# Mutating a minibinder against a DUF6922 protein

The target is a DUF6922 domain-containing protein from Bacteroidota.

Target sequence: MWSDWKERIKLEPKVRHSLLWEYDLTGFDWQYMRALVVERVIERGRDEDYYAMFALYGGIEGVKQIIQDEVLNLSDKDIAFVCTAFNLKKEELKCYIRKQSRQALMHS

Starting binder sequence: QRPPPRYSAEERQEFLRKAKENIALLKEESGDGIDARDFLSRLREIFGEYFDEDFFYLLEEYI

Predicted starting complex, target first:
């Protein structure tokens, strides 16, 4: 999906400020905050936000790496979404592993 | 004359298979299907212009 991303990023897409409403984006460090940005785009983003994310973080493969290793909190439906849209397995996601660990503790 | 679709038949079928697999997993974990309906809503929101309406109809019937 999004195989046209290299063409679409030439339009200089931007992450909507409404996704990051609690931050002043003046001087915002997009690389330092990348896990938060990717999480917000997954949770509430639209088409342009996804292309902006690809432009910021090294395309689809760069974003997949951030989803797997750096995004720590996603709902079950958003985990299902990234597994479907990015062709990922839930067992590869740190957010899923963390969620399973918390659920096991709450039932013990 | 219609523009060609943005996807191949193979891409459509593979995406449909993956979506159904994840719906089944969500239904096992949730039990009431709310997460599966929310998942389908999210897919439609993001990919509604990419796939045909029958694609989403097939997923909705699977839920």
């Amino acid at each position: 999906m999004w195989s046209d991303w290299k063409e679409r990023i030439k339009l200089e897409p931007k992450v909507r400020h409404s996704l990051l409403w609690e931050y002043d984006l003046t001087g915002f460090d997009w690389q330092y905050m990348r896990a938060l940005v990717v999480e917000r785009v997954i949770e509430r983003g639209r088409d342009e936000d996804y292309y902006a994310m690809f432009a910021l973080y090294g395309g689809i493969e760069g974003v997949k790496q951030i989803i797997q290793d750096e995004v720590l909190n996603l709902s079950d439906k958003d985990i299902a979404f990234v597994c479907t849209a990015f062709n990922l397995k839930k067992e590869e996601l740190k957010c899923y592993i963390r969620k399973q660990s918390r659920q096991a503790l709450m039932h013990s | 004359q219609r523009p060609p679709p943005r996807y191949s038949a193979e891409e459509r079928q593979e995406f449909l298979r993956k979506a159904k697999e994840n719906i089944a997993l969500l239904k096992e974990e949730s039990g009431d299907g709310i997460d599966a309906r929310d998942f389908l809503s999210r897919l439609r929101e993001i990919f509604g212009e990419y796939f045909d309406e029958d694609f989403f109809y097939l997923l909705e019937e699977y839920i």

All structures and outcomes here are computed predictions, and none has been tested experimentally.

## 1. Leu26Ala/Phe51Asp

With the starting binder as the template, what does Leu26Ala/Phe51Asp do? The mutant is a much poorer predicted binder. In the template, Leu26 on the first helix lies against the target's Asp76, Lys77 and Ala80, while Phe51, in a loop, touches the target's Met1. The mutant cannot be placed reliably. Lost hydrophobic surface is a plausible cause, though either mutation could be responsible.

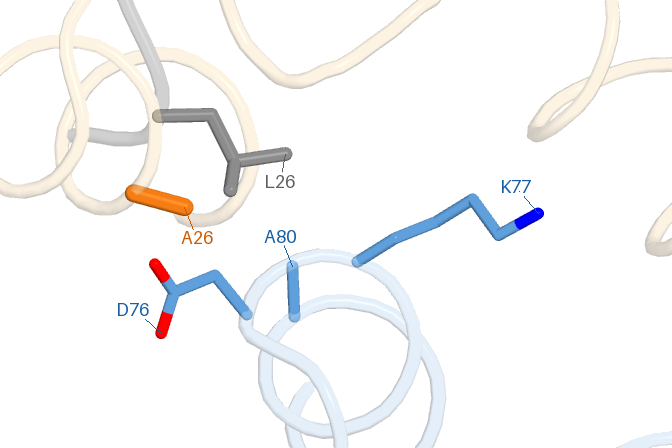
Leu26Ala beside target Asp76, Lys77 and Ala80, with the old side chain gray, the new one orange and target residues blue. In every panel, a dashed line is a polar contact in that particular model; a bond that most other predictions lack is treated as absent in the text.

## 2. Leu26Ile/Glu45Trp

How does Leu26Ile/Glu45Trp fare? It is predicted to be very damaging, leaving no dependable binding pose. Isoleucine is as hydrophobic as leucine but branches nearer the backbone, so it may fit the target differently. On the second helix, tryptophan cannot keep Glu45's salt bridge to the target's Arg46. The two effects cannot be separated.

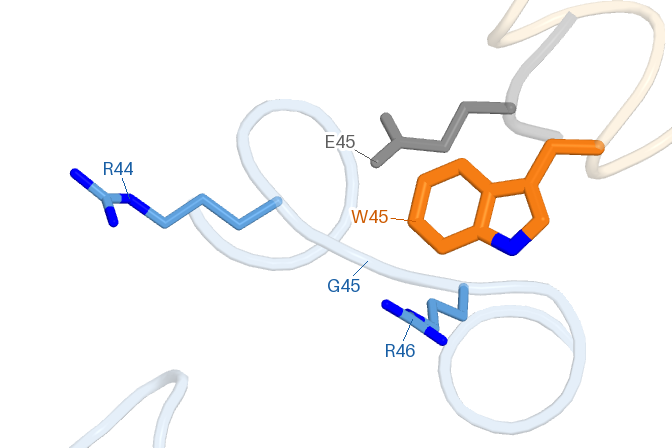
Glu45Trp with target Arg44, Gly45 and Arg46.

## 3. Ile46Glu/Phe47Leu

What follows from Ile46Glu/Phe47Leu? This mutant is a far poorer predicted binder, with an uncertain position on the target. Both original residues, on the second helix, touch the target's Phe81, and Phe47 also reaches Met1, Trp2 and Ala85. Adding a charge and removing an aromatic ring probably spoils the match to this nonpolar patch.

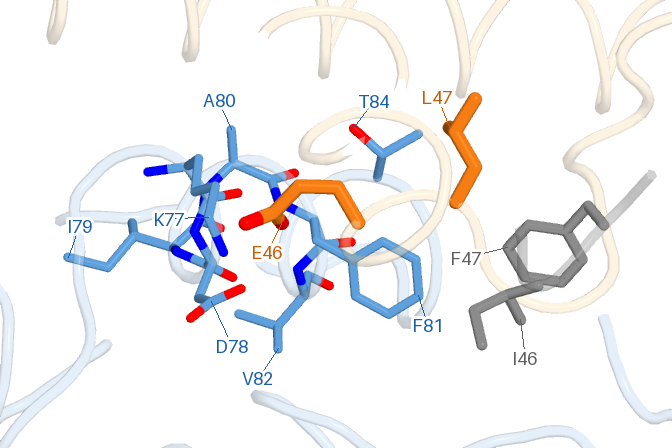
Ile46Glu/Phe47Leu overlaid on the template's pose, near target residues including Ala80, Phe81 and Thr84.

## 4. Arg42Lys

Does Arg42Lys make a difference? Yes, the mutant is a better predicted binder and becomes the template. Arg42, on the second helix, hydrogen-bonds to the target backbone at Val41, Ile42 and Gly45 and rests against Arg44 and Phe81. Lysine keeps the Ile42 bond and the Phe81 contact, and adds a salt bridge to the target's Asp78. That charge pairing seems to outweigh the backbone bonds given up.

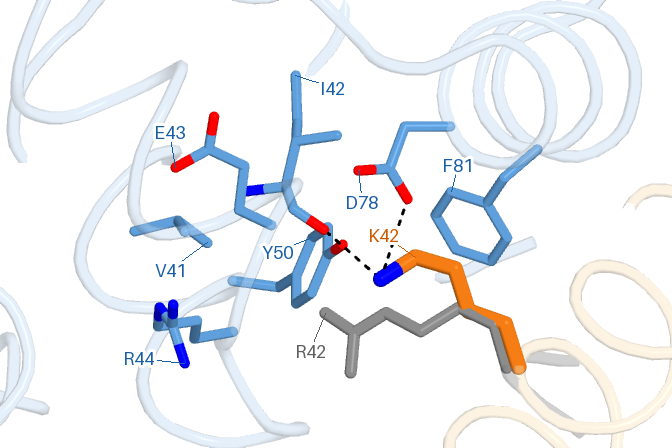
Arg42Lys among target residues including Val41, Ile42, Asp78 and Phe81.

## 5. Leu26Arg/Glu29Leu

What happens with Leu26Arg/Glu29Leu? The pair is predicted to be severely damaging, and no trustworthy complex emerges. Arginine brings a long, charged side chain to where Leu26 meets the target's Asp76 and Ala80. Further along the first helix, leucine removes a charge near the like-charged Asp76, but also forfeits Glu29's salt bridge to target Lys90 and hydrogen bond to Tyr96. Either substitution may be the cause.

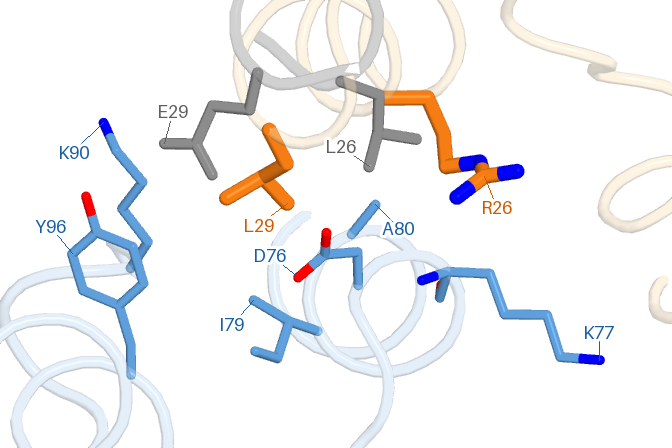
Leu26Arg/Glu29Leu near target residues including Asp76, Ala80, Lys90 and Tyr96.

## 6. Pro4Arg/Phe51Leu

And the two loop mutations Pro4Arg/Phe51Leu? Together they are predicted to be advantageous, and both enter the template. Pro4 has no lasting contact, whereas arginine sits near the target's similarly charged Arg8. Leu51 gives up the phenylalanine's contact with target Met1. Neither change explains the gain, but the binder's Tyr7 now hydrogen-bonds to the Met1 backbone, so a repositioned N-terminal loop may contribute.

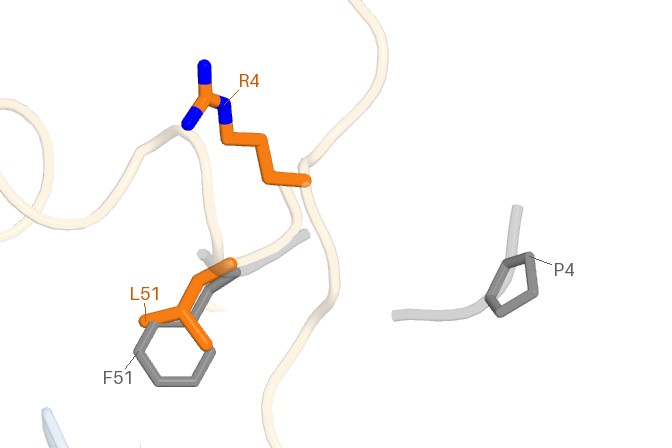
Pro4Arg/Phe51Leu with the previous binder overlaid on the new pose and no target residue near enough to show.

## 7. Phe39Tyr

How much does the hydroxyl added by Phe39Tyr matter? A great deal, as the mutant is a much poorer predicted binder. Phe39, on the second helix, nestles against the target's Ala80, Phe81 and Thr84, while the tyrosine version finds no reliable pose. The site probably lacks either room for the hydroxyl or a hydrogen-bonding partner for it.

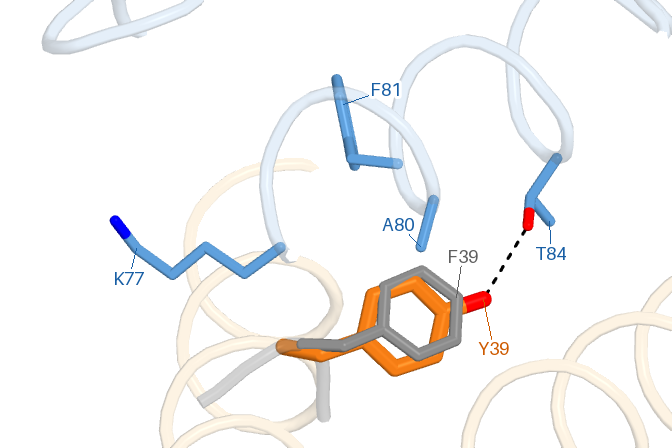
Phe39Tyr with target Lys77, Ala80, Phe81 and Thr84.

## 8. Glu29Pro

What is the effect of Glu29Pro? It is predicted to be damaging. Glutamate's links to the target's Lys90 and Tyr96 disappear, and proline makes no stable contact in their place. Lacking a backbone NH, proline may also disturb the helix. Elsewhere, the binder's Phe15 leaves target Thr84, and Arg6 gains a salt bridge to target Asp4 while approaching Arg8, which suggests a wider shift.

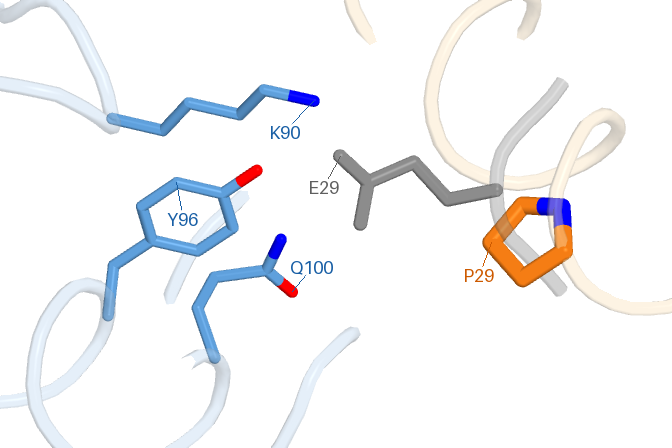
Glu29Pro with target Lys90, Tyr96 and Gln100.

## 9. Lys18Arg/Asn22Gln

Where does Lys18Arg/Asn22Gln lead? It gives a better predicted binder, which takes over as the template. On the first helix, Arg18 keeps lysine's contacts with the target's Thr84 and Asn87 and adds a hydrogen bond to the Thr84 backbone. Gln22 stays on target Ala80, trading asparagine's hydrogen bond to Thr84 for contact with Cys83.

The longer side chains may fit this surface better, though neither can be credited alone. The binder's Arg6 also gains a hydrogen bond to target Tyr51, and Arg4 no longer sits near target Arg8.

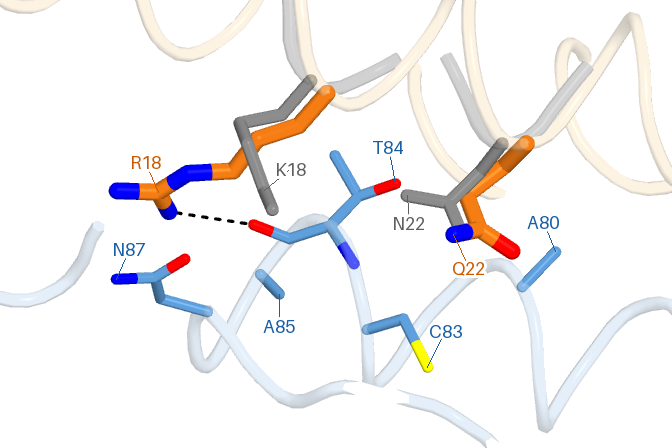
Lys18Arg/Asn22Gln with target Ala80, Cys83, Thr84, Ala85 and Asn87.

## 10. Lys42Phe

What does an aromatic ring do in Lys42Phe? The mutation is predicted to be highly damaging. Phenylalanine touches the target's Lys77 and Phe81 but can form neither the Asp78 salt bridge nor the Ile42 backbone bond. The binder's Asp38 also loses target Lys77, and Ile46 loses target Tyr50. Since arginine and lysine both serve better, this position appears to need a positively charged hydrogen-bond donor.

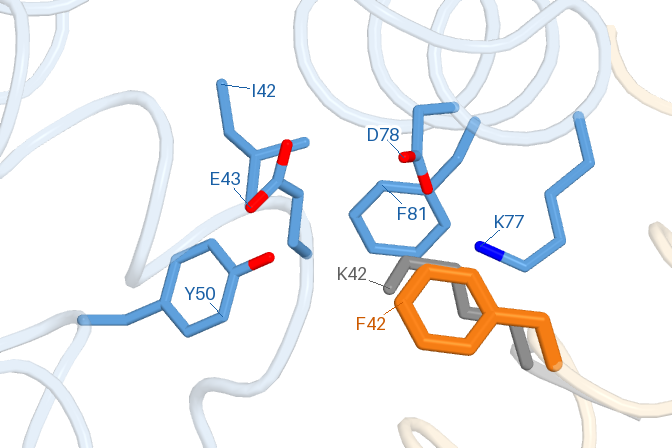
Lys42Phe among target residues including Ile42, Lys77, Asp78 and Phe81.

## 11. Phe39Leu

Is Phe39Leu any different from the tyrosine substitution? It too yields a far poorer predicted binder that cannot be positioned with confidence. Leucine is nonpolar, but smaller and not flat, so it probably cannot cover the target's Ala80, Phe81 and Thr84 as the ring does. Taken together, the two mutants suggest that both shape and polarity matter here.

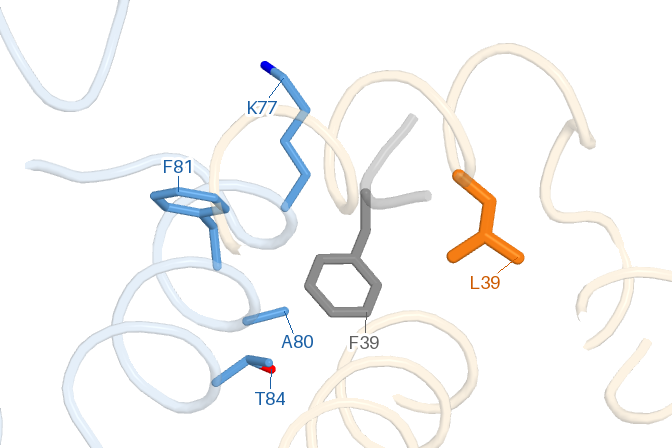
Phe39Leu overlaid on the template's pose, with target Lys77, Ala80, Phe81 and Thr84.

## 12. Arg12Ile/Arg17Gln

What about Arg12Ile/Arg17Gln, on the first helix? The mutant is a poorer predicted binder. Neither position holds a steady contact with the target, before or after, so local contacts offer no explanation. The binder does lose Tyr7's bond to target Met1 and Ile46's contact with target Tyr50, perhaps through an indirect effect on its shape or charge.

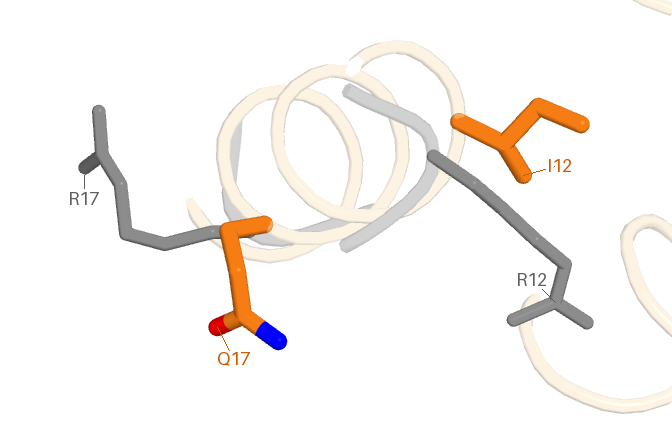
Arg12Ile/Arg17Gln, with no target residue close enough to appear.

## 13. Arg6Leu/Arg18Thr

How does the binder respond to Arg6Leu/Arg18Thr? These mutations are predicted to be strongly damaging. Leu6 rests against the target's Asp4 but cannot hydrogen-bond to Tyr51. The short Thr18 still touches target Thr84, yet loses the backbone bond and the reach to Asn87. The binder's Tyr7 bond to Met1 and Ile46 contact with target Tyr50 also go. The lost polar links probably matter, in unknown proportions.

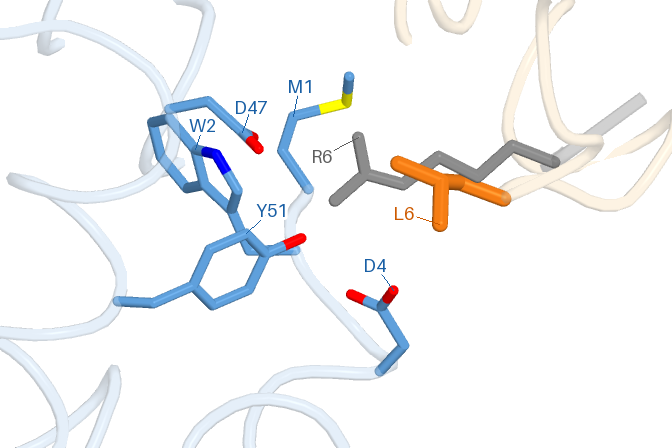
Arg6Leu with target Met1, Trp2, Asp4, Asp47 and Tyr51.

## 14. Leu43Tyr

What comes of Leu43Tyr, on the second helix? A poorer predicted binder results. Leucine touches the target's Phe81, and tyrosine extends to Met1 and Thr84 as well. However, the binder's Arg6 loses target Tyr51, and Ile46 loses target Tyr50. The larger ring may nudge the binder out of position, so extra local contact need not help.

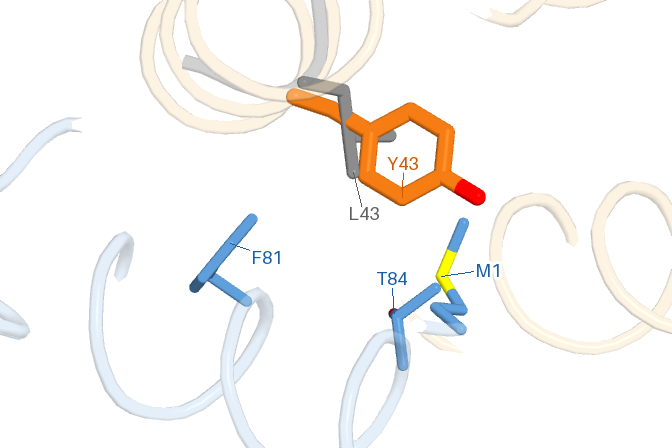
Leu43Tyr with target Met1, Phe81 and Thr84.

## 15. Ala19Leu/Glu45Met

How does Ala19Leu/Glu45Met compare with the template? It is a much poorer predicted binder. Leu19, like the alanine, only grazes the target's Thr84. Glu45 has no persistent contact in this template, while methionine leans on target Arg46. The binder's Tyr7 loses its bond to Met1, but these modest changes hardly explain so large a drop.

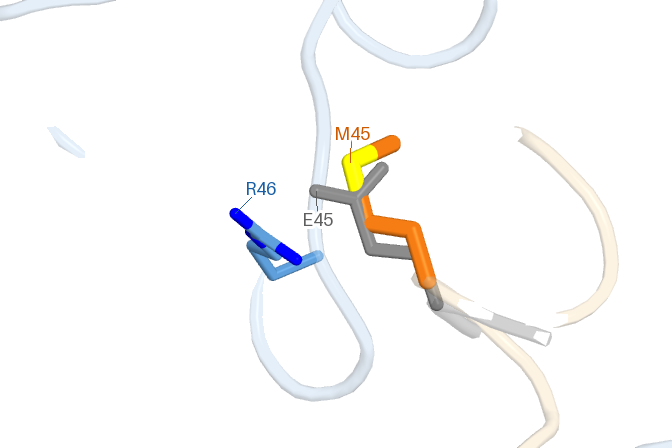
Glu45Met beside target Arg46.

## 16. Arg18Ser/Ala19Asn

What does Arg18Ser/Ala19Asn bring? It is predicted to be very damaging, with no credible pose. Serine is probably too short to reproduce arginine's contacts with the target's Thr84 and Asn87, and asparagine favors a helix less than alanine does. The result echoes the Thr18 mutant, although neither isolates position 18.

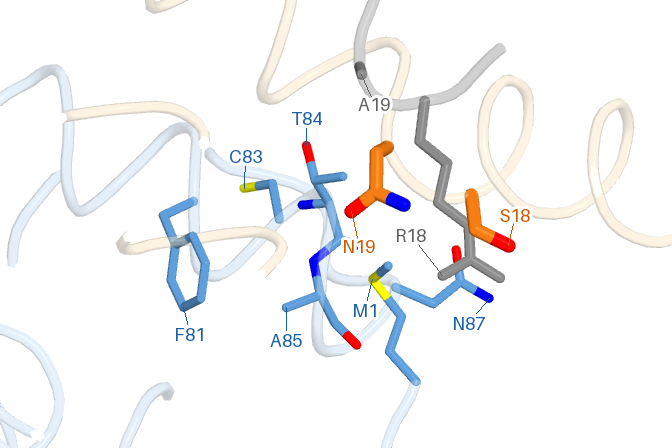
Arg18Ser/Ala19Asn overlaid on the template's pose, near target residues including Cys83, Thr84 and Asn87.

## What the target asks of a binder

The best design is mutant 9, carrying Pro4Arg/Lys18Arg/Asn22Gln/Arg42Lys/Phe51Leu. It is a far better predicted binder than the starting design, and its interface is modelled with confidence.

Final binder sequence: QRPRPRYSAEERQEFLRRAKEQIALLKEESGDGIDARDFLSKLREIFGEYLDEDFFYLLEEYI

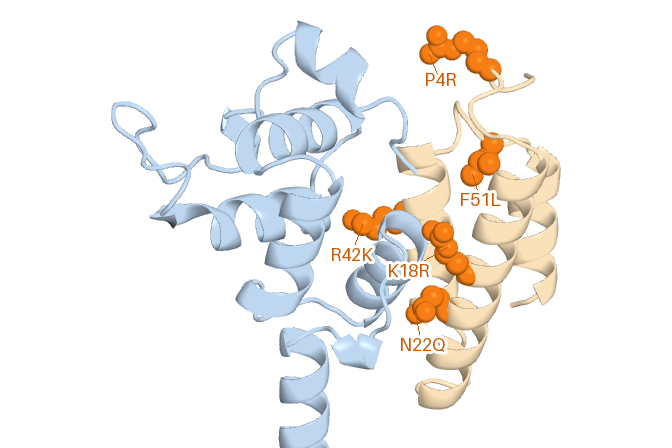
The whole final complex, with the target pale blue, the binder pale orange and side chains that differ from the start as orange spheres.

The predictions favor a close-fitting nonpolar surface around the target's Phe81, supplied by the binder's Phe39, Leu43, Ile46 and Phe47, with Leu26 nearby on target Ala80. The evidence is clearest for phenylalanine at 39 and leucine at 43, since the other positions change only in pairs.

Around this core, they favor lysine at binder position 42 to meet the target's Asp78 and Ile42 backbone. Less certainly, they favor long polar side chains, Arg18 and Gln22, along target Ala80 to Asn87, and hydrogen bonds from the binder's Arg6 and Tyr7 to target Tyr51 and Met1.

They argue against tyrosine or leucine at binder position 39, phenylalanine at 42, tyrosine at 43 and proline at 29. Paired mutations also caution against shortening Arg18, replacing Leu26 or putting a charge at 46, and even residues without target contacts cannot be assumed free to change.